The target, the bacterial nitrogen regulatory protein P-II: MKKLEIIIKPEKLEDLKMILDECKANGIMITNIMGYGNQKGYKQVYRGAEYNVNLLPKVKVETVVDNPIAETIVTKVVNEINTGNYGDGKIFIYDLEDAVRIRTGERGTEAL

The starting binder, a 123-residue nanobody: QVQLVESGGGLVQAGGSLRLSCAASESLSSFNQVGWFRQAPGPEREFVATILVRTGVTYYRNSVKGRFTISRDNAKNTVYLQMNNMKPEDTAVYYCAAKRPDSTSRTGRYQYWGQGTQVTVSS

The site centers on a target helix running from Pro68 to Ile81 and the loop after it, with Lys12 nearby. The nanobody's framework and CDR2 lie along the helix, while CDR1 and CDR3 hydrogen-bond around its end. Numbering is sequential along each chain, with no antibody scheme applied.

All structures and binding effects here, however plausible, are computed rather than measured. Each design modifies the current lead, initially the starting nanobody.

## Design 1: position 50

The threonine 50 to alanine variant is predicted to be a far worse binder than the current lead. This CDR2 threonine only grazes target Asn79, and the variant cannot be placed reliably. So faint a contact does not explain the loss.

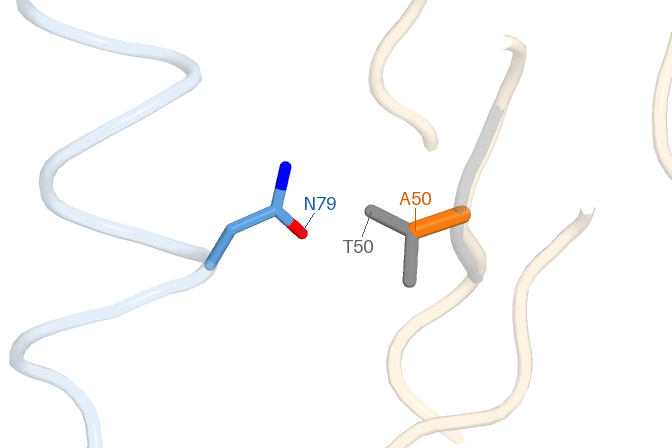
Threonine 50 to alanine, overlaid on the earlier pose near target Asn79, with the old side chain gray, the new one orange and target residues blue. Each close-up shows one of several predicted models, with close polar atoms joined by dashes; the discussion ignores those that don't recur across predictions.

## Design 2: position 106

When arginine 106 to phenylalanine is introduced, predicted binding is greatly weakened. The CDR3 arginine brushes target Lys12 and Asp15. No dependable pose emerges for the variant, but an oily ring may suit these charged neighbors poorly.

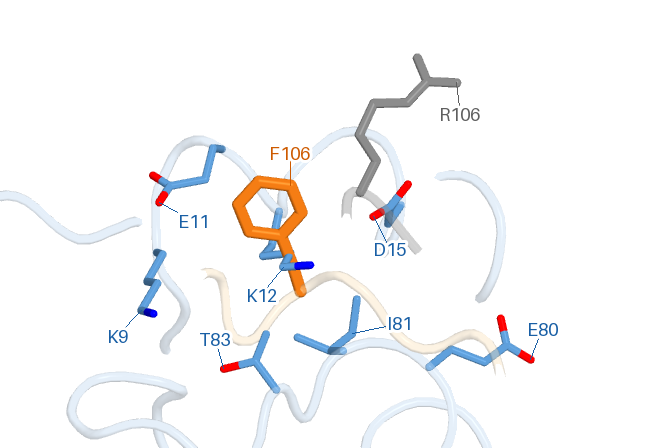
Arginine 106 to phenylalanine on the earlier pose, near target Lys12 and Asp15.

## Design 3: position 101

The modelled effect of proline 101 to tryptophan is detrimental. The proline lightly touches target Thr83, and the variant's placement is uncertain. Proline's rigid ring may help shape CDR3, or tryptophan may be too bulky.

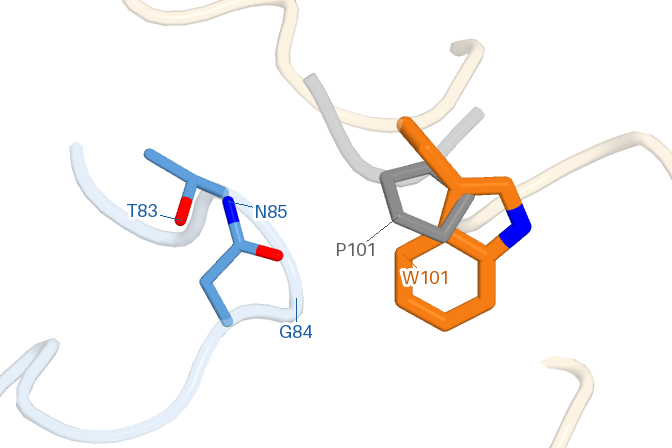
Proline 101 to tryptophan beside target Thr83, Gly84 and Asn85.

## Design 4: position 99

For lysine 99 to histidine, the computed call is worse. This CDR3 lysine hydrogen-bonds to the backbone of target Asn79 and Asn82. The new contacts are unresolved, but histidine, shorter and mostly uncharged, probably serves the carbonyls at the helix end less well.

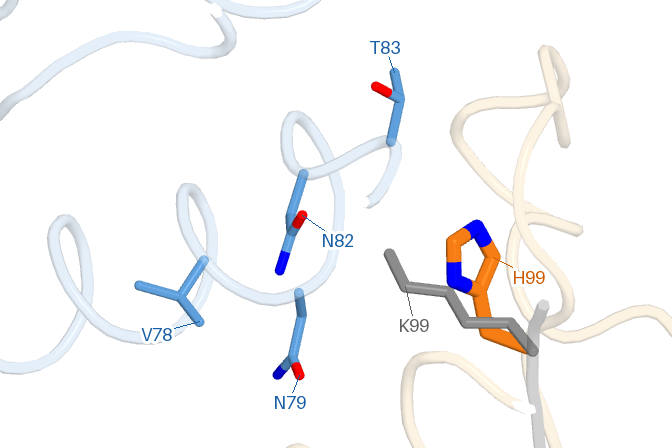
Lysine 99 to histidine beside target Asn79 and Asn82.

## Design 5: position 52

Leucine 52 to valine seems strongly unfavorable to predicted binding. The CDR2 leucine rests against target Val78, while the variant finds no clear pose. Valine is also hydrophobic, but its shorter, differently branched shape may fit poorly.

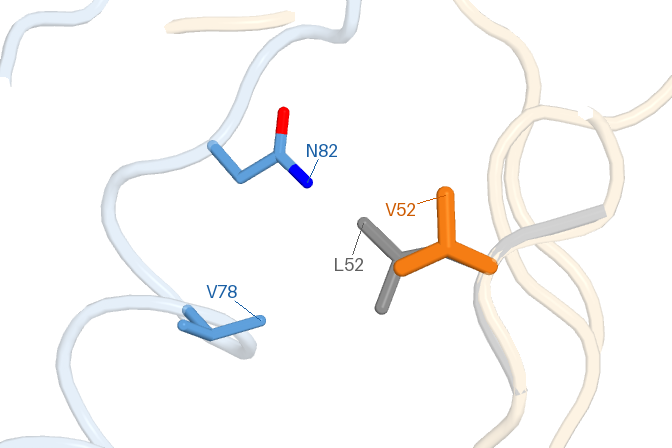
Leucine 52 to valine on the earlier pose, near target Val78 and Asn82.

## Design 6: positions 32 and 105

Asparagine 32 to serine with serine 105 to asparagine gives a worse predicted binder. Beforehand, binder Asn32 skims target Asn82, Thr83 and Gly84, and binder Ser105 hydrogen-bonds through its backbone to target Lys12. The variant has no trustworthy pose, and neither swap can be blamed alone.

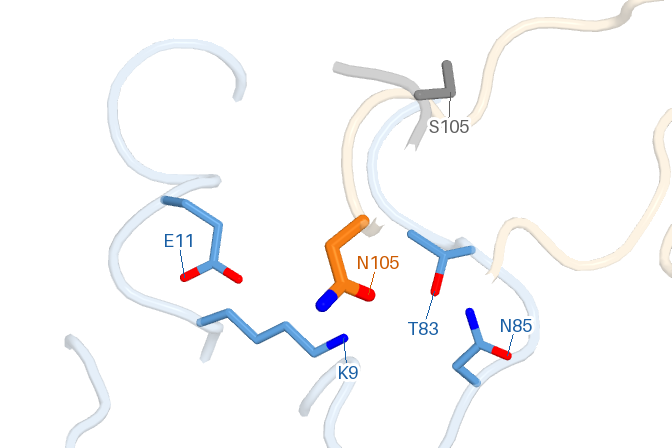
Serine 105 to asparagine on the earlier pose, near target Lys9 and Asn85.

## Design 7: positions 106 and 108

When arginine 106 to threonine and glycine 108 to phenylalanine go in together, modelled binding drops sharply. The arginine lightly touches target Lys12 and Asp15, and the glycine target Asn79 and Glu80. A ring could crowd the helix end, though the variant's arrangement is too uncertain to tell.

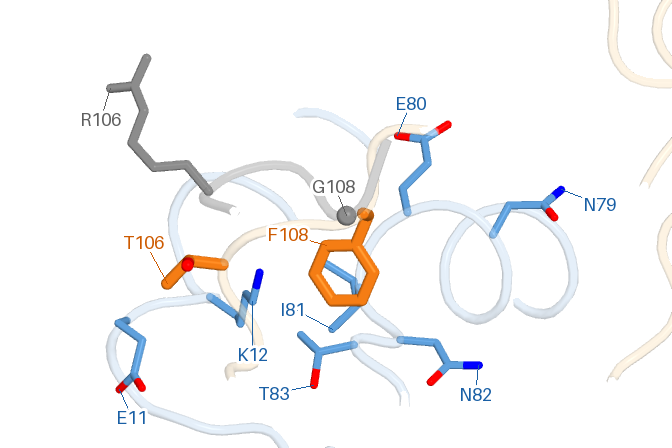
Arginine 106 to threonine and glycine 108 to phenylalanine on the earlier pose, near target Lys12, Asn79 and Glu80.

## Design 8: position 102

The predicted effect of aspartate 102 to serine is neutral. A backbone-to-backbone hydrogen bond with target Thr83 gives way to one from the binder's backbone to target Asn85, perhaps an even trade. The starting nanobody remains the current lead.

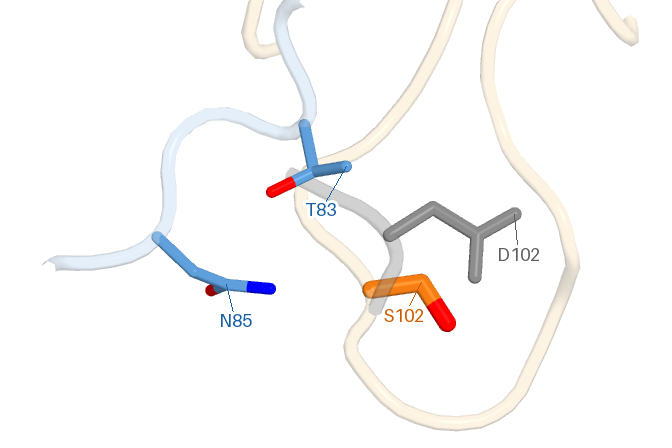
Aspartate 102 to serine beside target Thr83 and Asn85.

## Design 9: positions 33 and 108

For glutamine 33 to methionine with glycine 108 to serine, the computed call is better. In CDR1, glutamine's hydrogen bonds to target Asn79 and Asn82 are replaced by methionine packing against target Val78 and Asn79, while binder Leu52 loses its packing on that valine. Binder Ser108 extends glycine's faint contacts to target Lys12 and Ile81 through Thr83.

A flexible hydrophobic chain plausibly suits the valine, and a small hydroxyl the polar helix end, but the credit cannot be divided. Both swaps enter the current lead.

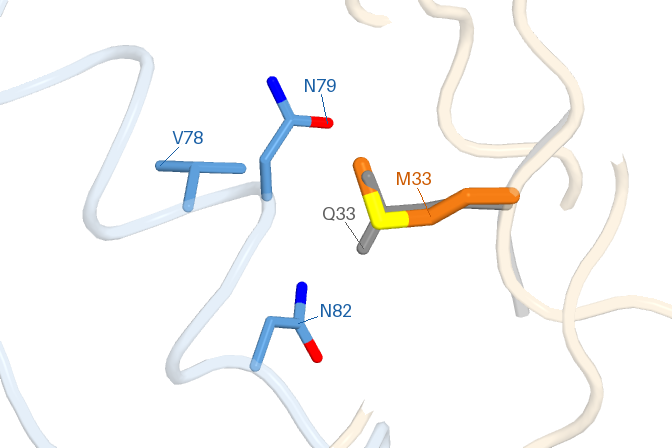
Glutamine 33 to methionine beside target Val78, Asn79 and Asn82.

## Design 10: position 32

Asparagine 32 to tyrosine appears highly unfavorable to modelled binding. In the current lead, this asparagine hydrogen-bonds to target Asn82. The variant lacks a reliable pose, but the much larger tyrosine probably cannot reproduce that bond.

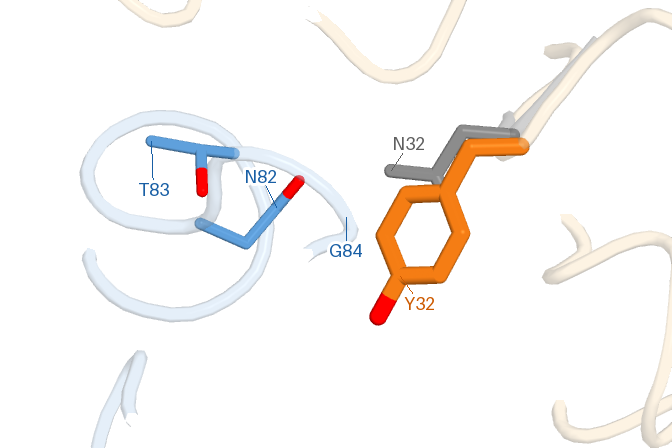
Asparagine 32 to tyrosine beside target Asn82, Thr83 and Gly84.

## Design 11: positions 33 and 59

The variant with methionine 33 to leucine and tyrosine 59 to leucine is predicted to bind far worse. The methionine lies against target Val78 and Asn79, and the CDR2 tyrosine against target Thr75 and Val78. Where the leucines sit is unclear. They may lack methionine's reach, tyrosine's broad face, or both.

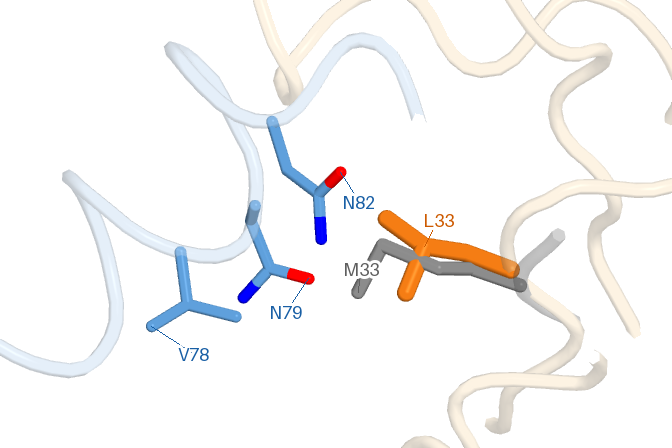
Methionine 33 to leucine beside target Val78, Asn79 and Asn82.

## Design 12: position 103

When serine 103 to threonine is introduced, predicted binding is essentially unchanged. A glancing contact with target Asn85 becomes closer packing, presumably through the added methyl group, without evident benefit. The swap is not kept.

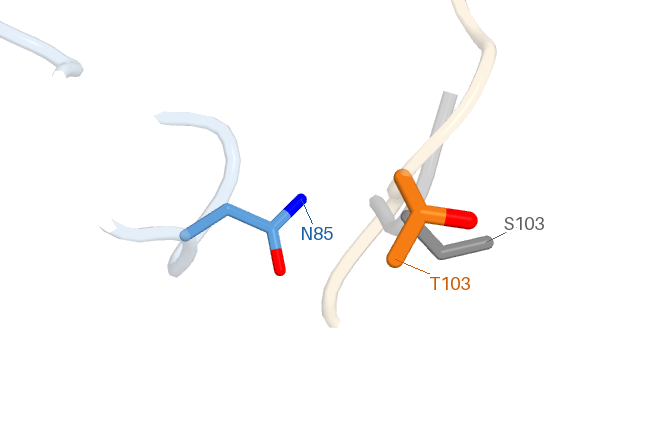
Serine 103 to threonine beside target Asn85.

## Design 13: position 103 again

The computed effect of serine 103 to aspartate is neutral. Like serine, aspartate only grazes target Asn85, although binder Thr107 gains a hydrogen bond to target Asp15. The position seems tolerant of small polar residues, and serine stays.

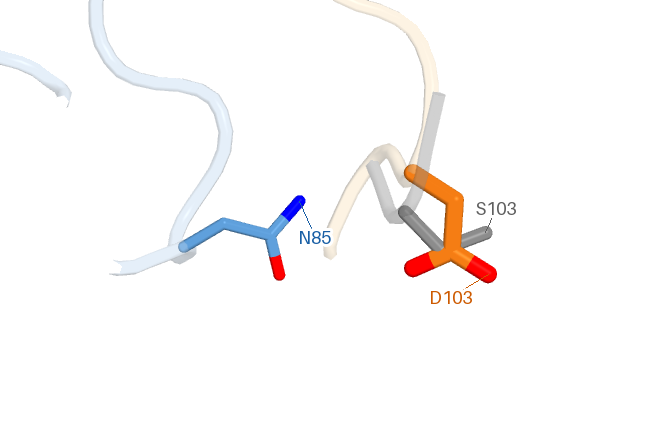
Serine 103 to aspartate beside target Asn85.

## Design 14: position 107

For threonine 107 to aspartate, the prediction is better binding. Threonine brushes target Lys12 and Asp15, whereas aspartate brushes target Thr83. Elsewhere, binder Ser105 and the backbone of binder Ser103 gain hydrogen bonds to target Asn85, with Ser105 also packing against it. Binder Met33 loses its packing on target Asn79.

The benefit looks indirect: the new negative charge may push away from target Asp15 and reseat CDR3. The swap joins the current lead.

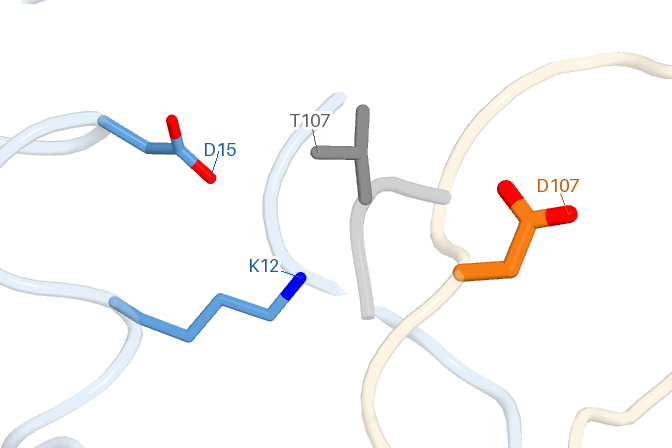
Threonine 107 to aspartate with target Lys12 and Asp15.

## Design 15: position 105

Serine 105 to glycine seems favorable to predicted binding. Serine packs against and hydrogen-bonds to target Lys9 and Asn85, while glycine makes just a backbone hydrogen bond to that lysine. The contacts do not explain the gain, though glycine's freedom may let the loop turn with less strain. This swap is carried forward too.

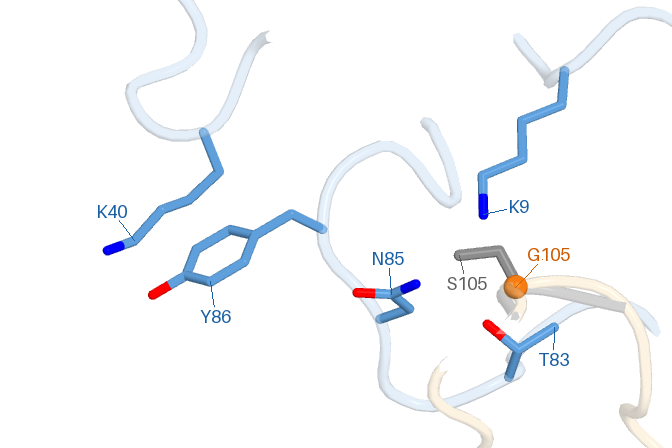
Serine 105 to glycine near target Lys9, Thr83 and Asn85.

## Design 16: positions 32 and 106

Asparagine 32 to tyrosine with arginine 106 to leucine makes a far worse predicted binder. In the current lead, the asparagine hydrogen-bonds to target Asn82 and the arginine's backbone to target Lys12. The variant cannot be positioned with confidence. The tyrosine was already damaging alone, so leucine's share is unknown.

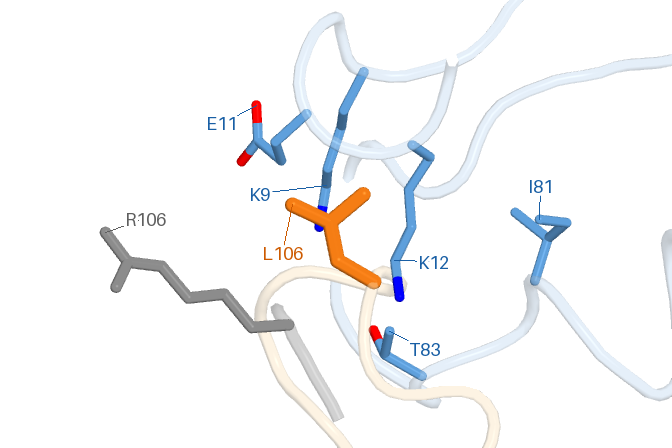
Arginine 106 to leucine on the earlier pose, near target Lys9, Glu11 and Lys12.

## Design 17: positions 106 and 108 again

When arginine 106 to asparagine and serine 108 to arginine are introduced, modelled binding is severely weakened. By now, binder Ser108 hydrogen-bonds to target Lys12 and the Glu80 backbone and nestles against target Ile81. Arginine instead forms salt bridges with target Glu22 and Glu80 and leans on target Asp15.

Binder positions 103, 105 and 106 lose their backbone hydrogen bonds to the target, although binder Met33 and Asp102 pick up contacts. The salt bridges apparently cannot make up for a disturbed loop.

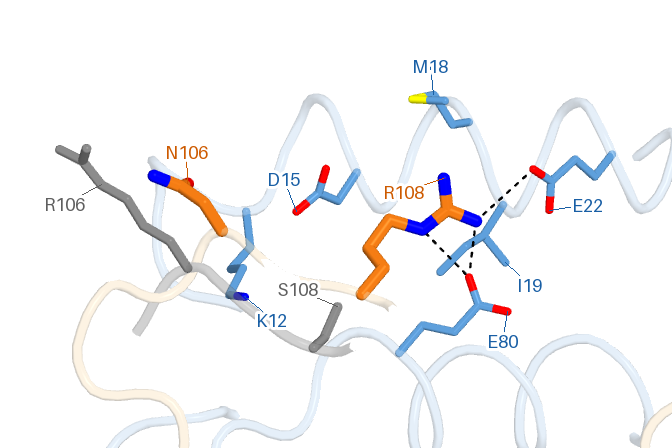
Arginine 106 to asparagine and serine 108 to arginine near target Lys12, Glu22 and Glu80, with the old binder laid onto the new pose.

## Design 18: positions 105 and 108

The predicted effect of glycine 105 to serine with serine 108 to glycine is strongly detrimental. Both swaps restore starting residues, and neither position keeps a steady hold, giving up target Lys9, Lys12, Glu80 and Ile81. The pose shifts: binder Tyr110 stops packing against target Asn79 as binder Met33 resumes, and target Asn85 bonds to binder Asp102 instead of Ser103.

Serine at 105 was workable earlier, which suggests that losing the hydroxyl at 108 contributes.

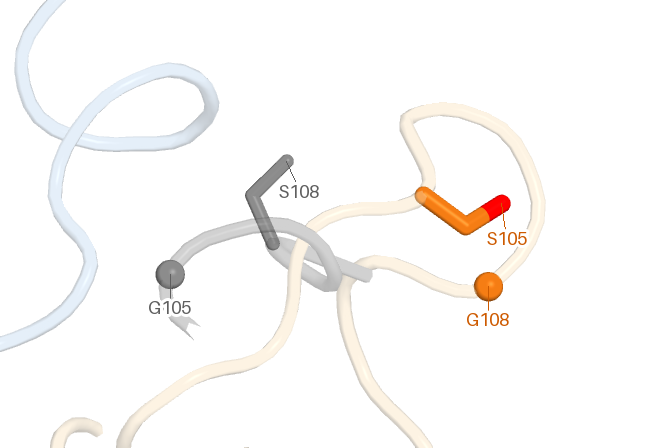
Glycine 105 to serine and serine 108 to glycine, with the old binder laid onto the new pose.

## What this target wants

The overall best is design 15: QVQLVESGGGLVQAGGSLRLSCAASESLSSFNMVGWFRQAPGPEREFVATILVRTGVTYYRNSVKGRFTISRDNAKNTVYLQMNNMKPEDTAVYYCAAKRPDSTGRDSRYQYWGQGTQVTVSS

It carries glutamine 33 to methionine, serine 105 to glycine, threonine 107 to aspartate and glycine 108 to serine. It is predicted to bind far better than the start, with moderate confidence in the modelled interface.

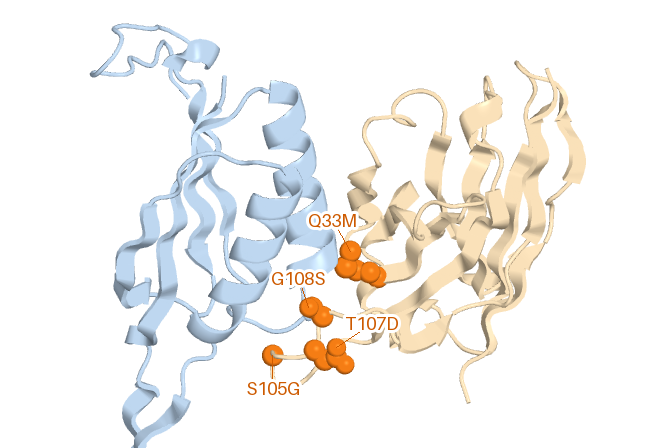
The final complex, with the target pale blue, the binder pale orange and side chains that differ from the start as orange spheres.

Along the helix, the predictions favor broad or long hydrophobic side chains: binder Met33, Phe47 and Tyr59 cover target Thr75, Val78, Asn79 and Asn82. Polar contacts flank this patch. At one end, binder Asn62 hydrogen-bonds to target Pro68 and Thr72, and binder Lys65 pairs with target Glu71. At the other, binder Asn32, Lys99 and Tyr110 bond around target Asn79 and Asn82.

In CDR3, the predictions favor a loop whose backbone can reach target Lys9, Lys12, Thr83 and Asn85, with glycine at binder position 105, aspartate at 107 and probably a small hydroxyl at 108. Positions 102 and 103 tolerate the small polar swaps tried.

They argue against large rings at binder positions 32, 101 and 106, and against shortening Thr50, Leu52 or Lys99. Every design that replaces binder Arg106 fares far worse, including both with bulky residues at 108. Even a residue that hardly touches this target may be costly to replace.